# Mutating a minibinder against an XRE family regulator

The target is an XRE family transcriptional regulator from Streptomycetaceae, possibly a single domain of it.

Target sequence: MEDLPESVDRHILDHRIILALKAIMDASGCTLHEAIDVFGVRYEQLRRDRPDDFQVSREEYGRNVYT

Starting binder: SLRRVPVRLSPRDIEIYEQVARATRSPRAARMLREIIARARRNGGRVVVELTPRMYEIYELARRRLGGMMSDAQLVLLGIFVGEEEAEAARAAQ

Here is the predicted structure of the unmutated complex.
Amino acid sequence: MEDLPESVDRHILDHRIILALKAIMDASGCTLHEAIDVFGVRYEQLRRDRPDDFQVSREEYGRNVYT
Amino acid sequence: SLRRVPVRLSPRDIEIYEQVARATRSPRAARMLREIIARARRNGGRVVVELTPRMYEIYELARRRLGGMMSDAQLVLLGIFVGEEEAEAARAAQ
Repeated sequence: MEDLPESVDRHILDHRIILALKAIMDASGCTLHEAIDVFGVRYEQLRRDRPDDFQVSREEYGRNVYT
Repeated sequence: SLRRVPVRLSPRDIEIYEQVARATRSPRAARMLREIIARARRNGGRVVVELTPRMYEIYELARRRLGGMMSDAQLVLLGIFVGEEEAEAARAAQ
């Protein structure tokens, strides 16, 4: 059962990470640390279940990532 | 006590700052973000942002967890609005 606002998924799909985090914190009353965990789990779920709904590739989504 | 963080705001960073300034429930955060936008526009995107110790702690957490996904300007933005919204919540609880 999902208890996140629908706007979270839309923000994630549209590459609006800060607004996704804010929506998670507003809905859950959680810390930023917790919101980042929730975002990460939901991001991977969306990549698996709705890959064609993303605006950018995985690579573009993490453009400033240094691994 | 304030920490100085130099950042460069790209046009996309400015857009995101404007979105958060409209969305935050903290009037102080909104004013601070709008001032940063104005200074960045006058200086080719460059601004030195002064963060409280708590804002800086939040910025560093965000940098560790999200630094590859966002610009430094966006990480500073998180420090500001999350820190100010915490402060608003603490005042409301008194």

All structures and binding changes described here are computed predictions, not laboratory observations.

## Q19R

The starting binder is the first reference, the design to beat. Its Q19, in helix 1, rests against target L19. Does Q19R leave the binder binding the target better or worse?

Prediction: Neither; binding looks about equal. R19 keeps the L19 contact and also meets target R16, where repulsion between positive charges may cancel the added packing. Q19 stays.

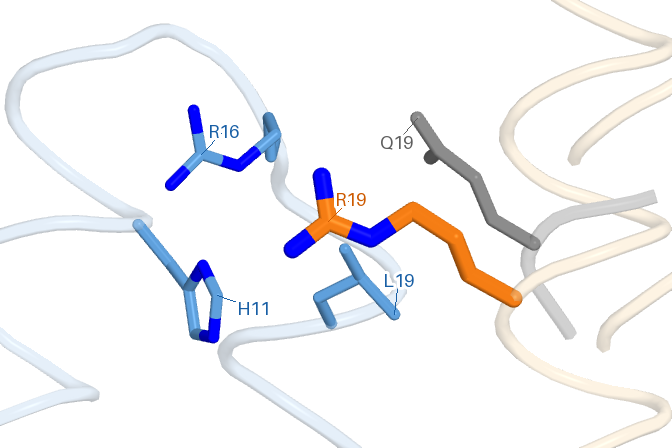
Q19R near target H11, R16 and L19, with the old side chain gray, the new one orange and target residues blue. Throughout, dashed lines are the polar contacts of just the one model drawn; a bond that most other predictions lack is treated as absent in the text.

## G68D

Binder G68, in the loop after helix 3, forms a backbone-to-backbone hydrogen bond with target N64. If G68D were made, would binding suffer?

Prediction: No, it would hold steady. D68 makes the same bond, which needs no side chain. The reference is unchanged.

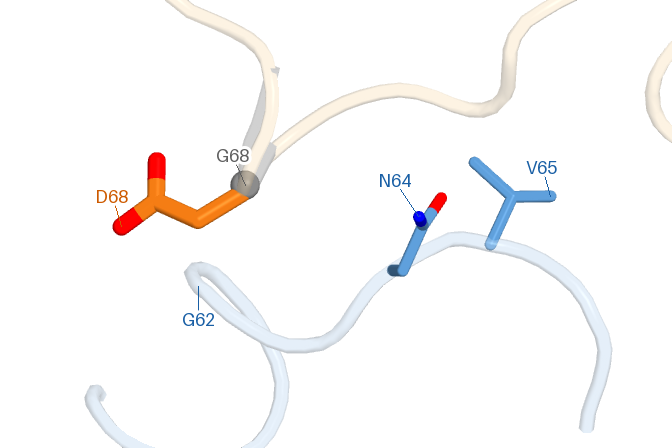
G68D beside target G62, N64 and V65.

## G68N

G68N puts a neutral amide on that same backbone partner of target N64. Is this mutant better, worse or the same as the reference?

Prediction: The same. The backbone bond again survives, and asparagine appears to add nothing useful. Glycine is kept.

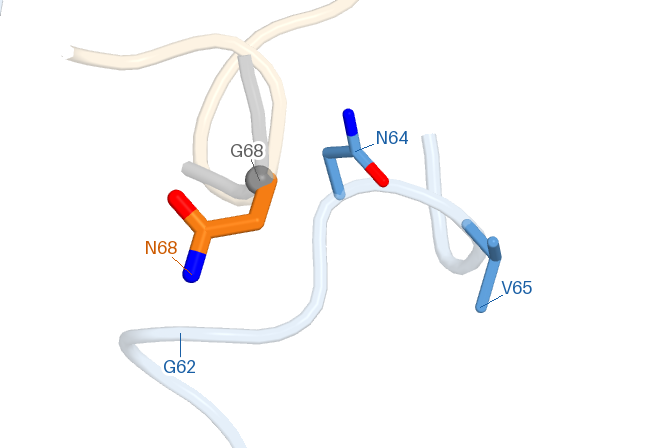
G68N beside target G62, N64 and V65.

## R12L, A62V, F81Y and E85W

Binder R12 hydrogen-bonds to the backbone of target H15, while A62, in helix 3, has no lasting contact. In helix 4, F81 lies against target I18, K22 and M25, and E85 forms a salt bridge with target K22 near the like-charged D26. Is combining R12L, A62V, F81Y and E85W an upgrade or a downgrade?

Prediction: A large downgrade, so none is kept. The mutant cannot be placed reliably on the target. Losing the salt bridge while adding bulk may contribute, but no single mutation can be blamed.

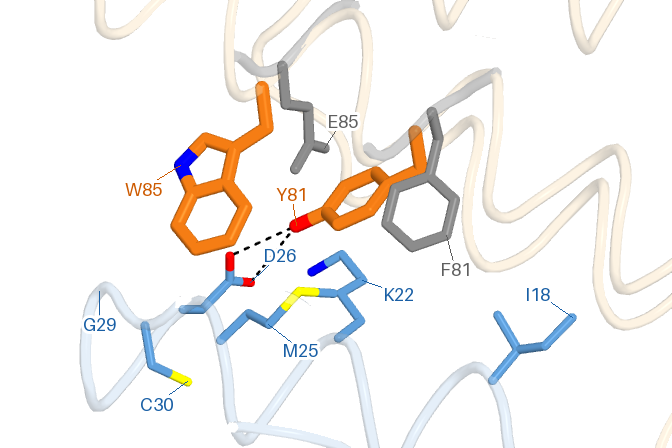
F81Y and E85W with target I18, K22, M25 and D26.

## R12F

R12F removes the helix 1 arginine that bonds to the backbone of target H15. Does the mutant bind better or worse than the reference?

Prediction: Better, and it becomes the reference. F12 settles against target R16, which also gains a salt bridge from binder E15, packing from I16 and a hydrogen bond from Q19. Replacing a positive charge with an aromatic ring plausibly makes helix 1 a better neighbor for that target arginine.

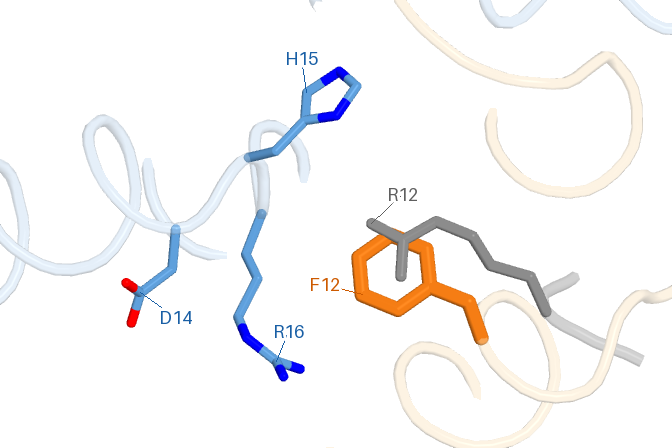
R12F with target D14, H15 and R16.

## M69S, M70L, S71F and L77Y

In the binder's loop after helix 3, M69 makes a backbone hydrogen bond with target H15 and touches F39 and Y61. Binder M70 meets target I17 and I18, S71 grazes target N64, and L77, in helix 4, contacts target I18. Would binding suffer with M69S, M70L, S71F and L77Y?

Prediction: Yes, severely, and the reference stands. No dependable binding arrangement emerges. Serine probably cannot replace methionine against aromatic rings, though the other mutations could also be responsible.

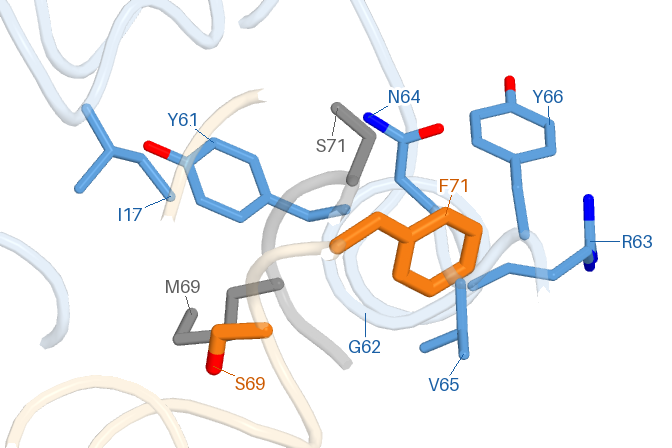
M69S and S71F, overlaid on the reference pose, near target I17, Y61, R63 and N64.

## L61F

Binder L61, in helix 3, touches target L32 and H33. Does the L61F mutant bind better, worse or the same?

Prediction: The same, so leucine stays. The ring keeps those neighbors and reaches target I36 as well, showing that extra contact need not improve modelled binding.

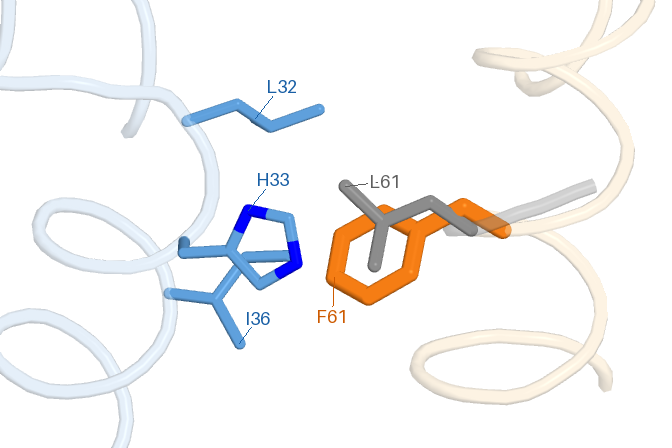
L61F with target L32, H33 and I36.

## L77A

L77A trims the helix 4 leucine that leans on target I18. For binding, is this an upgrade or a downgrade?

Prediction: An upgrade, and L77A joins R12F in the reference. A77 only brushes target I18, while binder V20 takes over from binder I16 in packing against it. The smaller side chain may let the helices settle more comfortably around I18, though the contacts alone do not explain the gain.

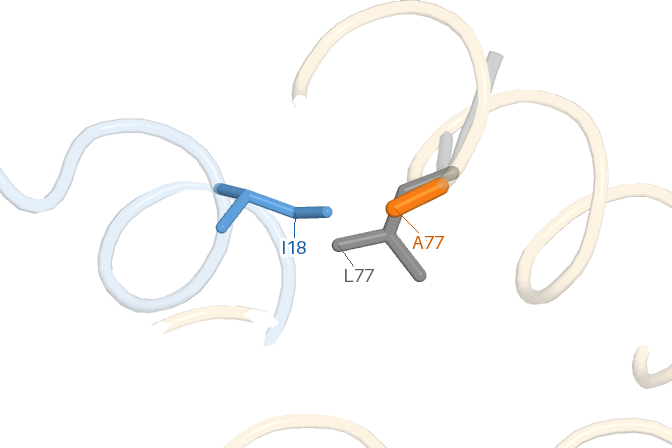
L77A beside target I18.

## L61F, A62G, L75F and F81V

Binder L61 now touches target H33, and F81 covers target I18, K22 and M25. Binder A62 and L75 make no consistent target contact. With L61F, A62G, L75F and F81V together, does the mutant bind better or worse than the reference?

Prediction: Better, and all four are carried forward. F61 spans target L32, H33 and I36, while G62, F75 and V81 have no stable target partner. Binder F12 gains target H15 and V20 gains target L19; binder M69 loses target Y43 and L78 loses target L21.

L61F alone was neutral earlier, so the gain may reflect repacking across the binder. No individual mutation can take the credit.

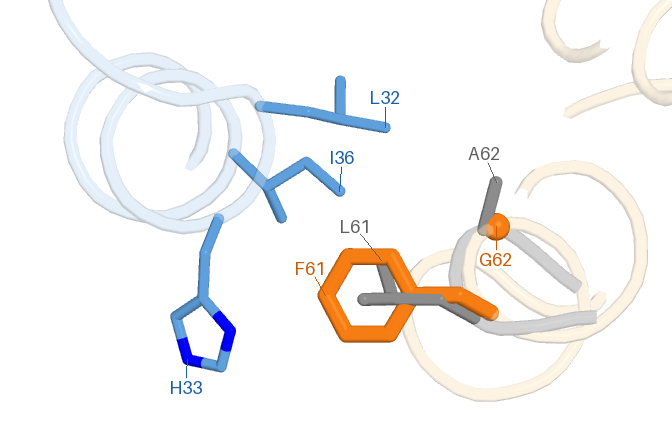
L61F and A62G with target L32, H33 and I36.

## I16S, V20K, L66M and E85D

In helix 1, binder I16 touches target R16, and V20 touches target I18 and L19. Binder L66, in helix 3, meets target I36 and F39, and E85 pairs with target K22. Would I16S, V20K, L66M and E85D make binding suffer?

Prediction: Yes, greatly, and they are dropped. S16 loses target R16 and K20 retains only target I18, although M66 adds target I17 and L21 and D85 keeps the salt bridge. Binder F12, Q19 and A23 also lose contacts, suggesting that the polar replacements loosen helix 1.

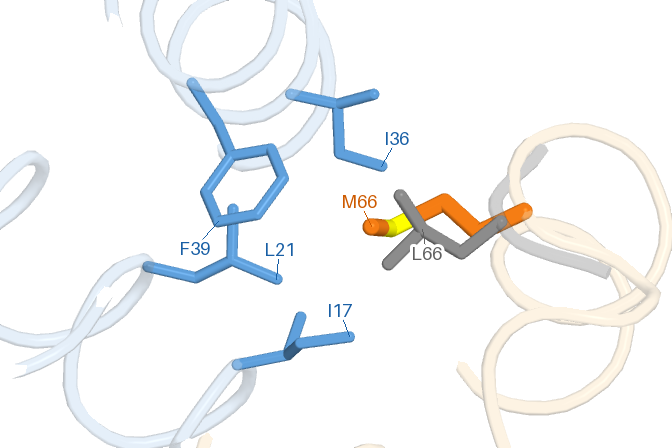
L66M among target I17, L21, I36 and F39.

## Q19F, R64N, L66Q and E85M

Binder Q19 hydrogen-bonds to target R16 and touches L19, while binder R64 has no regular partner. L66 and E85 still meet the target's I36/F39 patch and K22, respectively. With Q19F, R64N, L66Q and E85M, is binding better, worse or the same?

Prediction: Much worse, so the reference holds. The modelled complex is too uncertain to read. Possible causes include giving up a hydrogen bond and a salt bridge, and placing polar glutamine against a hydrophobic patch.

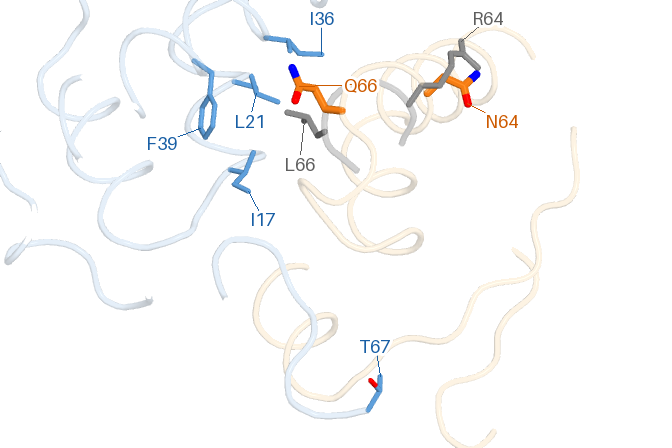
L66Q and R64N with target I17, L21, I36, F39 and T67.

## I16N, A23Y, R65S and L66W

Binder I16 and A23 rest on target R16 and K22, respectively. Binder R65 hydrogen-bonds to target H33, touches I36 and forms a salt bridge with D37, while binder L66 meets target I36 and F39. Is the I16N, A23Y, R65S and L66W mutant an upgrade or a downgrade?

Prediction: A steep downgrade, and it is set aside. Y23 adds target L19 and a hydrogen bond to D26, and W66 adds target I17 and L21. However, N16 only skims the target and S65 loses all the arginine's contacts, which may outweigh those additions.

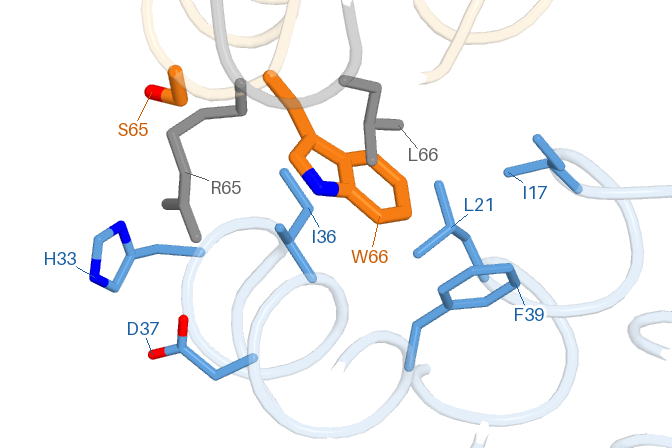
L66W and R65S with target I17, L21, H33, I36, D37 and F39.

## G68D

In the current reference, binder G68 still shares a backbone hydrogen bond with target N64. Does G68D leave this binder with a stronger or weaker hold on the target?

Prediction: Neither; binding looks about equal, and glycine remains. D68 preserves the bond and adds contact with target R63, apparently too little to matter.

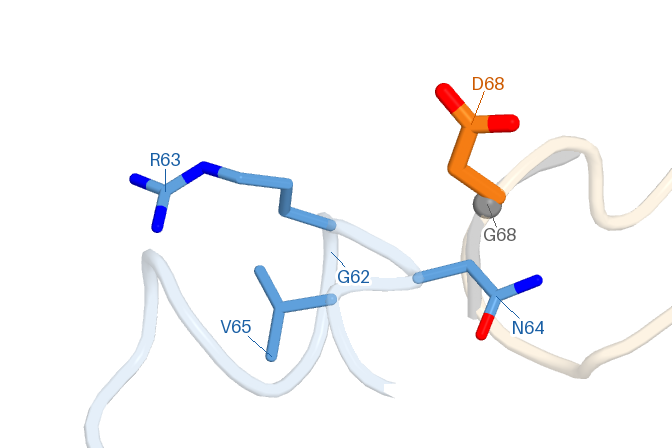
G68D with target G62, R63, N64 and V65.

## T24Y, R25Y, M70L and Q74L

In the loop after helix 1, binder T24 grazes target K22, and R25 forms a salt bridge with target D26 close to K22. Binder M70 lies on target I17 and I18, and Q74, in helix 4, just reaches I18. Would binding suffer with T24Y, R25Y, M70L and Q74L?

Prediction: Yes, badly, so none is adopted. No trustworthy bound structure is available to explain why. M70L also appeared in an earlier large loss, hinting that flexible methionine fits better than branched leucine, but neither mutant isolates it.

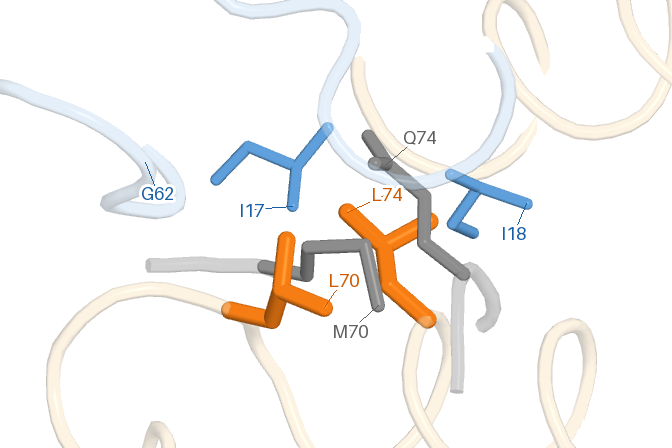
M70L and Q74L with target I17, I18 and G62.

## E15P, Q19E, R25Y and G68F

Binder E15 now lacks a steady partner. Binder Q19 engages target R16 and L19, R25 pairs with target D26, and G68 bonds to target N64. Is the E15P, Q19E, R25Y and G68F mutant better, worse or the same?

Prediction: Worse, leaving the reference in place. E19 gains a salt bridge with target R16, but Y25 loses the one with target D26. F68 gives up the backbone bond and only brushes target Y61, G62 and R63. That lost bond may matter, as may proline's tendency to disrupt a helix.

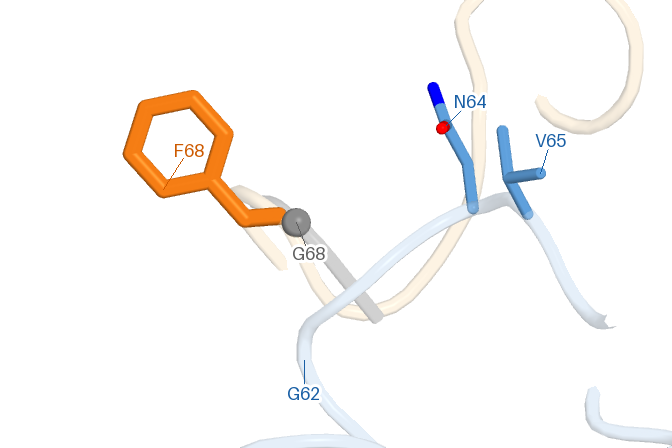
G68F with target G62, N64 and V65.

## R25D

R25D reverses a binder charge that pairs with target D26 but sits near the positive target K22. Is it an upgrade or a downgrade?

Prediction: Neither; a sideways move, and R25 stays. D25 makes no persistent contact, so the arginine's attraction and repulsion may have roughly balanced.

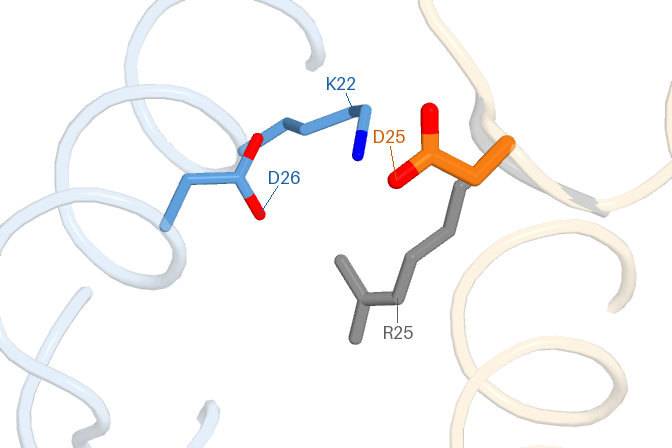
R25D with target K22 and D26.

## What does this target want from a binder?

The best design carries R12F, L61F, A62G, L75F, L77A and F81V, and is predicted to bind far better than the start.

Final binder: SLRRVPVRLSPFDIEIYEQVARATRSPRAARMLREIIARARRNGGRVVVELTPRMYEIYEFGRRRLGGMMSDAQFVALGIVVGEEEAEAARAAQ

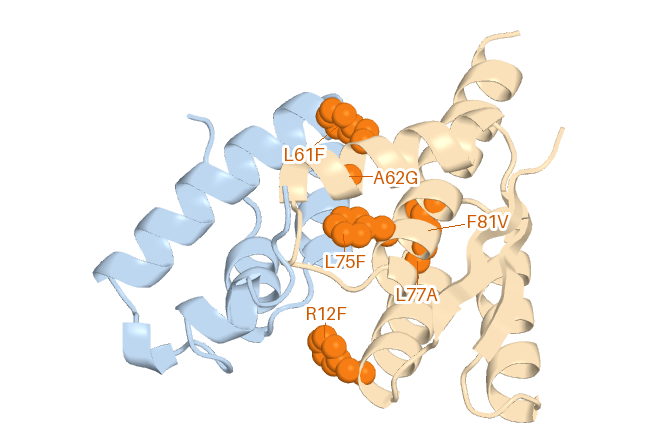
The final complex, with the target pale blue, the binder pale orange and side chains that differ from the start as orange spheres.

The predictions favor an aromatic ring over arginine at binder position 12, beside target H15 and R16, and a small residue at 77, beside target I18. Single mutations support both choices. F61, G62, F75 and V81 are favored only as a group.

Less directly, they favor hydrophobic binder side chains at 16 and 20 against target R16, I18 and L19, and at 66, 69, 70 and 78 against target I17, I18, L32, I36, F39 and Y61. Around these, the best design keeps polar links from binder Q19 to target R16, R65 to target H33 and D37, and E85 to target K22. Binder position 68 holds its backbone bond to target N64 with glycine, aspartate or asparagine, and the salt bridge at 25 looks dispensable.

The predictions argue against combinations that put polar residues at the hydrophobic positions, strip away R65's contacts or introduce proline into helix 1, even when they add contacts elsewhere.